# An antibody Fv against a bacterial superoxide dismutase

The target is a superoxide dismutase from a Bryobacteraceae bacterium, possibly just one domain of the protein. Its site spans helical surfaces, neighboring loops and an exposed strand edge, mixing nonpolar and charged side chains.

Target sequence: MRILSVLTPKSTANRSDFERLSLSEEKTLWQLYAGHKVREMYFQPEPIKVVLVWEEENISKVSELLATLPMVQEDLFSIELIHLGPWMPLQALFREEALQ

Starting heavy and light variable domains: VH: QVQLQQSDAELVKPGASVKISCKASGYNSTKPGLHWVKQKPEQGLEWIGYISMRYGRTKYNEKFKGKATLTADKSSSTAYMQLNSLTSEDSAVYFCKMLLNIYWGQGTTLTVSS VL: DIVMTQSQKFMSTSLGNRVSVTCKASQNIGVYVAWFQQKPGQSPKTLIYSASNRYSGVPDRFTGSGSGTDFTLTINNVQSEDLAEYFCQQHKETPETFGGGTKLEIK

Structure prediction before any mutation:
Amino acid sequence: MRILSVLTPKSTANRSDFERLSLSEEKTLWQLYAGHKVREMYFQPEPIKVVLVWEEENISKVSELLATLPMVQEDLFSIELIHLGPWMPLQALFREEALQ
Amino acid sequence: QVQLQQSDAELVKPGASVKISCKASGYNSTKPGLHWVKQKPEQGLEWIGYISMRYGRTKYNEKFKGKATLTADKSSSTAYMQLNSLTSEDSAVYFCKMLLNIYWGQGTTLTVSS
Amino acid sequence: DIVMTQSQKFMSTSLGNRVSVTCKASQNIGVYVAWFQQKPGQSPKTLIYSASNRYSGVPDRFTGSGSGTDFTLTINNVQSEDLAEYFCQQHKETPETFGGGTKLEIK
């Protein structure tokens, strides 16, 4: 199952907190990436957002893995989760008129 | 499976202090951030604060500064909440919970009675 | 602090009906709303995170919707085990804040 998480800095988060945690955050993200839990990682520079694409069985498991991130543990982010399904419009390729 | 196991119910006198524990167990959740929540009967929930088990950092709701003190023992994966100068207003059920609301403890009932 | 308001303290319904529990935030909080179920004598159980994402073990008949300031938890085909209190919670900013709860009764 593919799940998208969008992490947005909370208004109370300070730049110094992000700088202090940056190395431990990157080490944790690398382990998740190398372990095939995080498939893609993106950084939106303005406004600042972290975008992670997960491979896991459900939303609850993704939340467990997010909770291992140092910056998440320090309550620095507002987190949105989005379940990603298959590209449904692709089904048009299997209609009778397309198979001709 | 991750579990949050809290200490038993407490019956205490006004003016006393109490220390409630929350032990995290399970795989790969070795250093979870833990939140504490107060629930009074027939009332809503109030967030007390959180503690980062990994770093020991705390953040408190202003309402509970001076009332609650959060600590952790990283080696036992146990978080503690100490409540001081107890009054009847502190009688409630106290929950610990993990980040992103993944798991809740079973609750610890505190009764402050003269 | 962001105030979460559940204007209905009590709701009554019959088995198989559809009910909607509403929650209003004092400011725009995007989709940063969670919903909890608490059965009598039990700890809360998280149903939904980020307005619409069901957690593991939550039946499909529970759906969350809304963004901005107005949020809804809808329970379709109400079952006897849905007798509980339902809370909303914002997770946009610290401190986390909770709605006052809505008790669902089943006739």

All structures and binding outcomes here are computed predictions, with no measurements behind them. Numbering is sequential along each chain. Antibody residues are marked heavy or light, and unmarked residues belong to the target. Each candidate is built on, and compared with, the current lead, initially the starting design.

## The loops around Ser11 and Val72

Swapping heavy Gly33 to Leu in CDR-H1 and light Glu93 to Asn in CDR-L3 gives a poorer predicted binder. The leucine reaches Asp75, but the asparagine loses the glutamate's hydrogen bonds to Ser11, and heavy Tyr50 lets go of Glu74. Either a shortened polar side chain or new bulk beside an acid could be responsible.

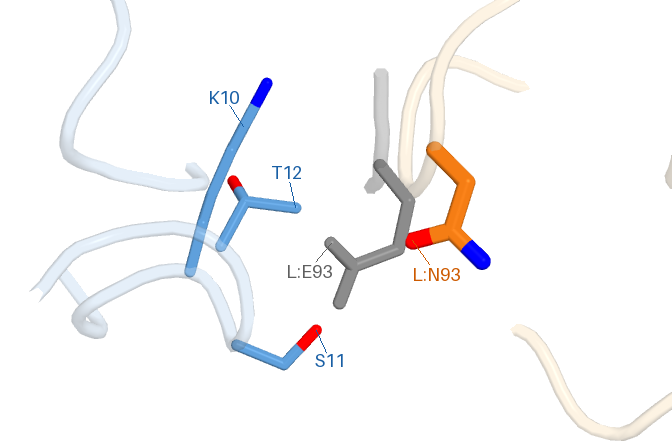
Light Glu93 to Asn near Lys10, Ser11 and Thr12, with the old side chain gray, the new one orange and target residues blue. Throughout, dashed lines are the polar contacts of just the one model drawn; the text goes by what most predictions agree on, which may be fewer bonds.

With heavy Leu99 to Val in CDR-H3 and light Arg54 to Leu in CDR-L2, the candidate is a better predicted binder. Valine keeps the contact with Val72 and adds Ala67, suggesting a good fit to this nonpolar patch. Light position 54 only grazes Ile59 before and after. The credit cannot be divided, and both swaps enter the current lead.

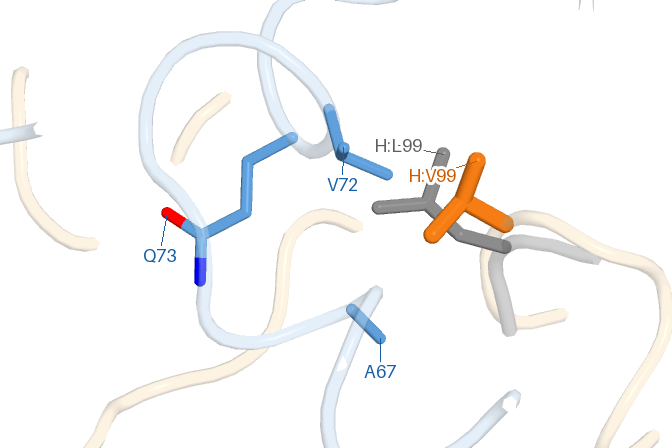
Heavy Leu99 to Val beside Ala67, Val72 and Gln73.

## The Glu74 region and the strand edge

Heavy Arg57 to Thr in CDR-H2, paired with light Ser56 to Thr in CDR-L2, leaves predicted binding about the same. Arginine forms salt bridges with Asp17 and Glu74 but lies near the like-charged Arg20. Threonine hydrogen-bonds to Glu74, so lost attraction may be offset by relieved repulsion. At light position 56, either hydroxyl side chain bonds to Asn58 and Ser60.

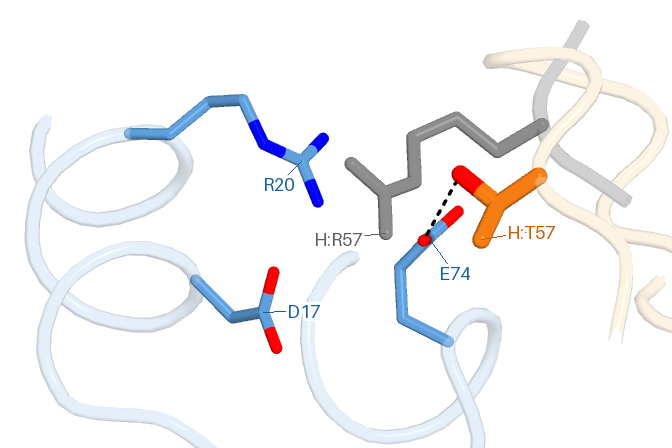
Heavy Arg57 to Thr among Asp17, Arg20 and Glu74.

Heavy Lys59 to Tyr in CDR-H2 and light Tyr32 to Phe in CDR-L1 make neither a better nor a poorer predicted binder. The new tyrosine rests on Thr12, which lysine hardly reaches. Phenylalanine gives up a hydrogen bond to Thr8 but still covers Ser78, Ile79 and Glu80.

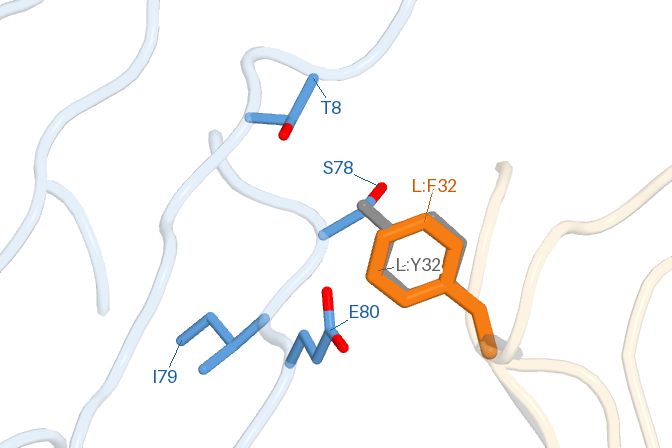
Light Tyr32 to Phe with Thr8, Ser78, Ile79 and Glu80.

Predicted binding holds level when heavy Tyr55 goes to Trp in CDR-H2 and heavy Tyr103 to Pro in CDR-H3. The larger indole extends from Pro70 to Leu21 and Glu74, while proline loses the tyrosine's hydrogen bond and packing with Glu64. A gain and a loss may cancel, or both may be minor.

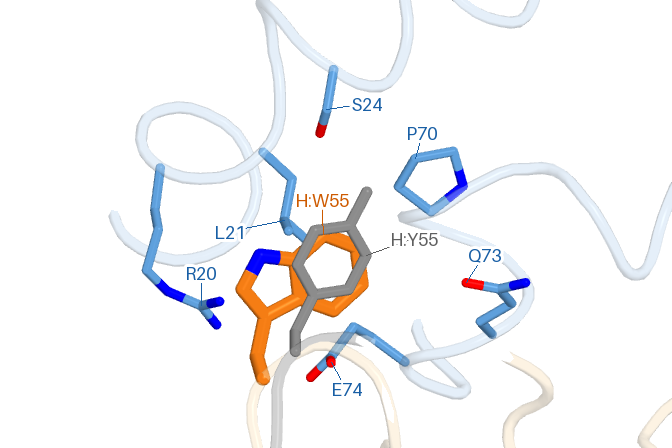
Heavy Tyr55 to Trp near Leu21, Pro70 and Glu74.

Combining heavy Thr30 to Ile in CDR-H1 with light Tyr32 to Phe yields a comparable predicted binder. Both β-branched side chains at heavy position 30 lie against Thr68. Phenylalanine again keeps the strand contacts without the Thr8 bond, suggesting that the hydroxyl is dispensable.

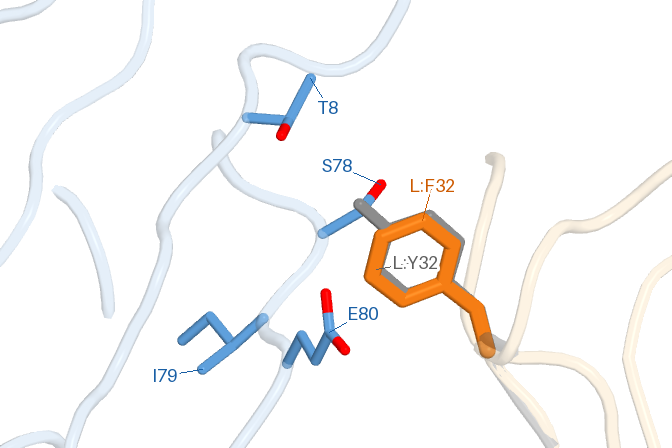
Light Tyr32 to Phe beside Thr8 and the strand from Ser78 to Glu80.

Heavy Tyr55 to Lys and heavy Arg57 to Gln together bring no real change in predicted binding. Lysine leaves Pro70 and finds no steady partner, and glutamine trades the salt bridges for packing against Arg20. Heavy Arg54 now pairs with Glu74, perhaps compensating.

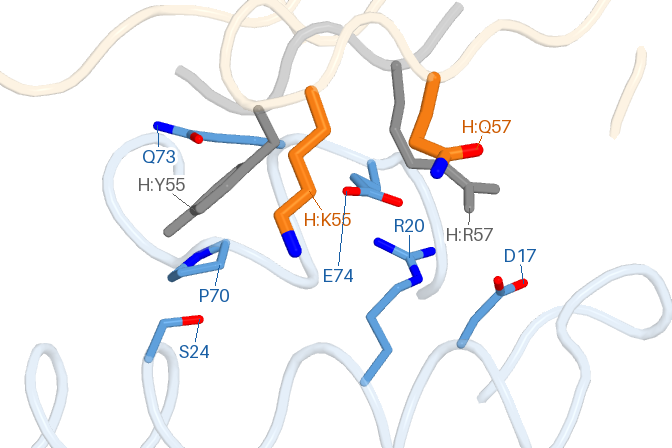
Heavy Tyr55 to Lys and heavy Arg57 to Gln facing Asp17, Arg20, Pro70 and Glu74.

The candidate with heavy Arg57 to Tyr and, in CDR-H3, heavy Met98 to Glu is an equivalent predicted binder. Tyrosine preserves the packing on Arg20 and Glu74 without the charge, further evidence that the salt bridges of heavy Arg57 offer little net benefit. Heavy position 98 merely brushes Ala67 in either form.

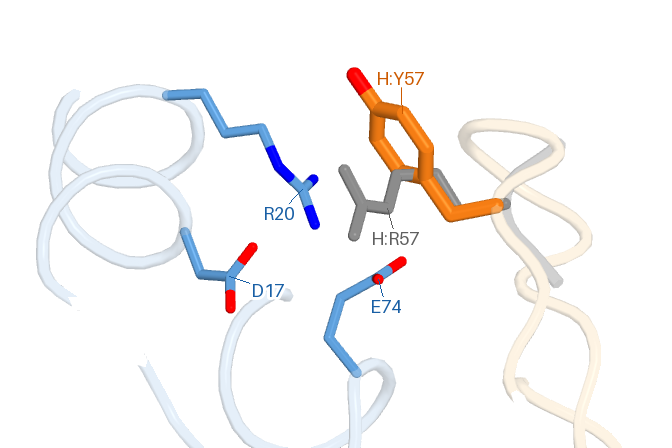
Heavy Arg57 to Tyr with Asp17, Arg20 and Glu74.

Swapping heavy Tyr27 to Phe in CDR-H1 and heavy Tyr55 to Gln also leaves the prediction about where it was. Neither ring at heavy position 27 makes steady target contact. Glutamine exchanges the Pro70 contact for a hydrogen bond to Arg20, so heavy position 55 appears to accept varied chemistry.

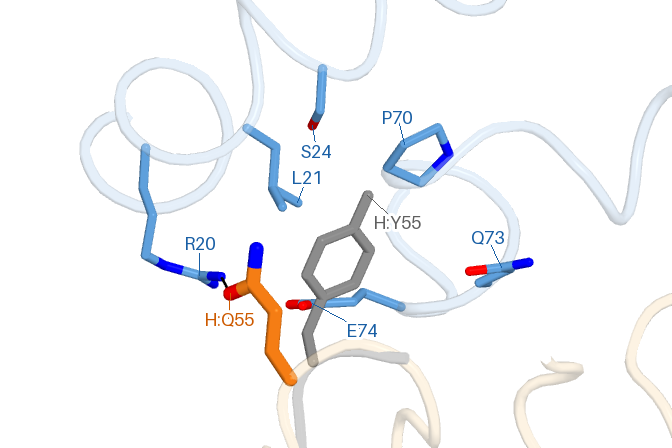
Heavy Tyr55 to Gln near Arg20 and Pro70.

## The Ser63 helix and the neighboring strand

Light Ser50 to Leu and light Tyr55 to Leu, both in CDR-L2, produce a far poorer predicted binder. In the current lead, the serine hydrogen-bonds to the backbone of Ile79 and Leu81, while the tyrosine lies against Ile59 and Ser63 and bonds to the latter. Leucine side chains can make none of these hydrogen bonds. That is a plausible cause, but the candidate cannot be placed reliably on the target, so its contacts are unknown.

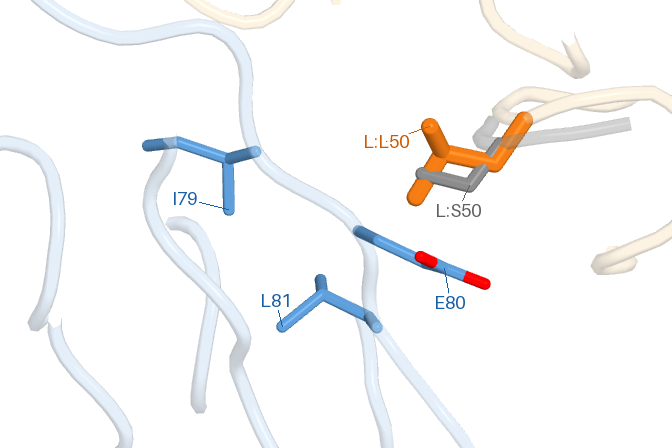
Light Ser50 to Leu beside Ile79, Glu80 and Leu81.

Heavy Lys31 to Val in CDR-H1 with heavy Ile102 to Glu in CDR-H3 is a much poorer predicted binder. Heavy position 31 loses its backbone hydrogen bond to Gln73. Isoleucine packs against Ser63 and Glu64, whereas glutamate touches Ser60 and brings its negative charge close to Glu64. Repulsion probably contributes, although neither swap is tested alone.

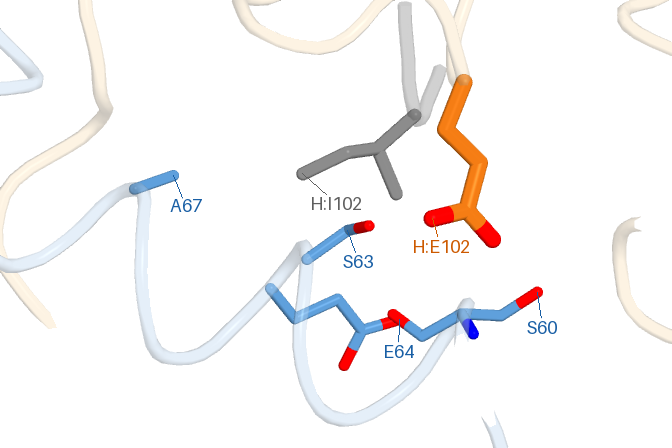
Heavy Ile102 to Glu near Ser60, Ser63 and Glu64.

With heavy Val99 to Ile and heavy Ile102 to Leu, predicted binding is essentially unchanged. Isoleucine retains Ala67 and Val72 and adds Asp75, while leucine preserves the Ser63 and Glu64 contacts. These similar aliphatic shapes seem to serve equally well.

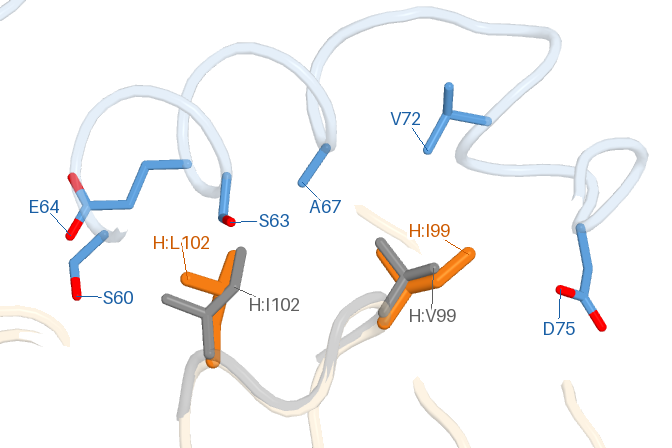
Heavy Val99 to Ile and heavy Ile102 to Leu with Ser63, Glu64, Ala67, Val72 and Asp75.

A far poorer predicted binder results from heavy Leu100 to Tyr in CDR-H3 and light Tyr55 to Asn. Leucine bridges helix and strand through Ser63, Leu66 and Ile79, but tyrosine keeps only Ile79. Asparagine loses Ile59 and Ser63 and scarcely reaches Ser60. Heavy Ile102 also leaves the helix, suggesting that one or both swaps disturb the surrounding fit.

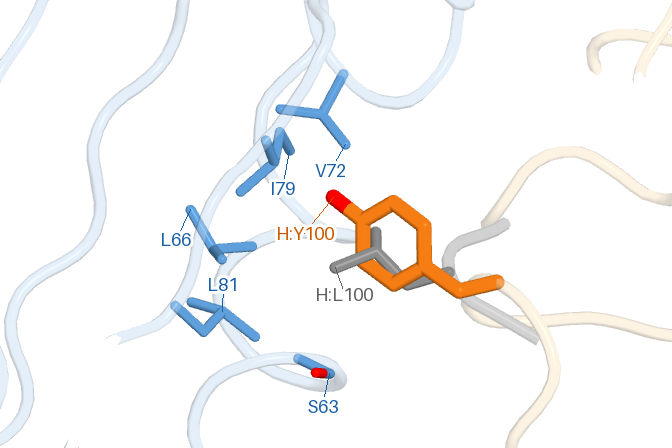
Heavy Leu100 to Tyr among Ser63, Leu66 and Ile79.

Light Asn53 to Ser in CDR-L2 and light Pro95 to His in CDR-L3 give a better predicted binder. Serine keeps the asparagine's packing on Ile59 and Leu81 and its hydrogen bond to the Leu81 backbone. Light position 95 has no steady target contact either way. Light Thr94 gains packing on Asp75, but heavy-chain contacts are lost, including that of heavy Val99 with Ala67, so the contacts do not clearly explain the improvement. Both swaps join the current lead.

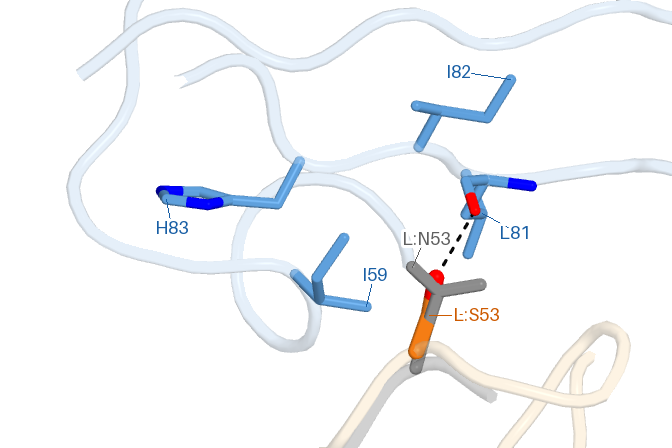
Light Asn53 to Ser beside Ile59 and Leu81.

Swapping heavy Leu100 to Ser and light Tyr32 to Ser makes a poorer predicted binder. The serines hydrogen-bond to Ser63 and Ser78, respectively, but both abandon Ile79, and the heavy one also loses Leu66 and Ala67. The new polar bonds apparently do not repay the lost nonpolar packing.

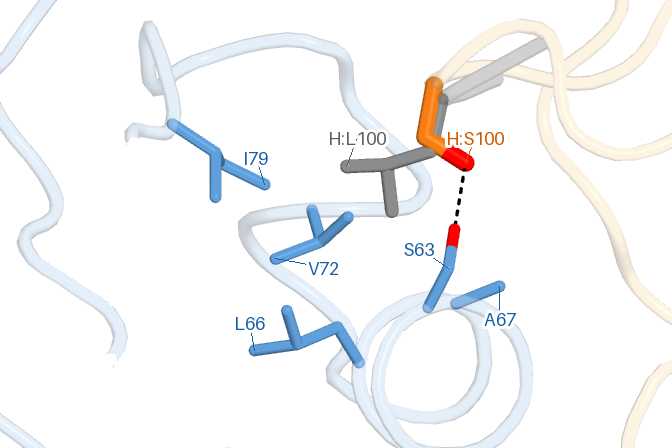
Heavy Leu100 to Ser near Ser63, Leu66, Ala67 and Ile79.

## The interface as a whole

The best design carries heavy Leu99 to Val, light Asn53 to Ser, light Arg54 to Leu and light Pro95 to His. It is a far better predicted binder than the start, with a confidently modelled interface.

Final sequences: VH: QVQLQQSDAELVKPGASVKISCKASGYNSTKPGLHWVKQKPEQGLEWIGYISMRYGRTKYNEKFKGKATLTADKSSSTAYMQLNSLTSEDSAVYFCKMVLNIYWGQGTTLTVSS VL: DIVMTQSQKFMSTSLGNRVSVTCKASQNIGVYVAWFQQKPGQSPKTLIYSASSLYSGVPDRFTGSGSGTDFTLTINNVQSEDLAEYFCQQHKETHETFGGGTKLEIK

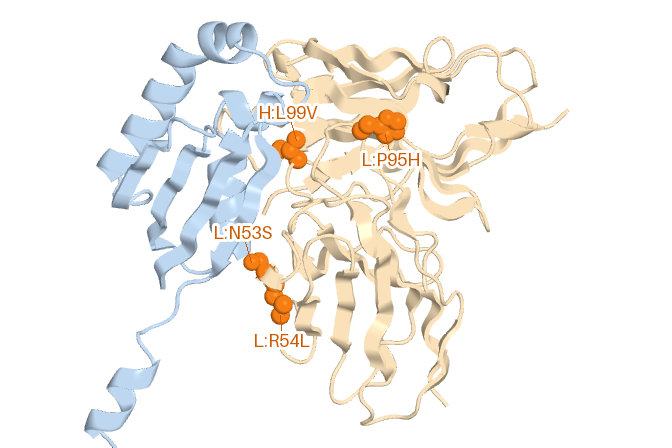
The whole final complex, with the target pale blue, the binder pale orange and side chains that differ from the start as orange spheres.

Because the swaps come in pairs, preferences at single positions remain inferences. The predictions favor nonpolar packing between helix and strand: leucine at heavy 100 against Leu66 and Ile79, an aliphatic side chain at heavy 102, and valine or isoleucine at heavy 99. They also favor an aromatic ring at light 32 and tyrosine at light 55, against Ile59 and Ser63.

Around this core, they favor serines at light 50 and 53 to bond with the strand backbone, and glutamate at light 93 to reach Ser11. Heavy positions 55 and 57 tolerate variety. The changes to avoid are an acid beside Glu64, tyrosine or serine in place of heavy Leu100, and loss of the hydrogen-bonding groups at light 50 and 55.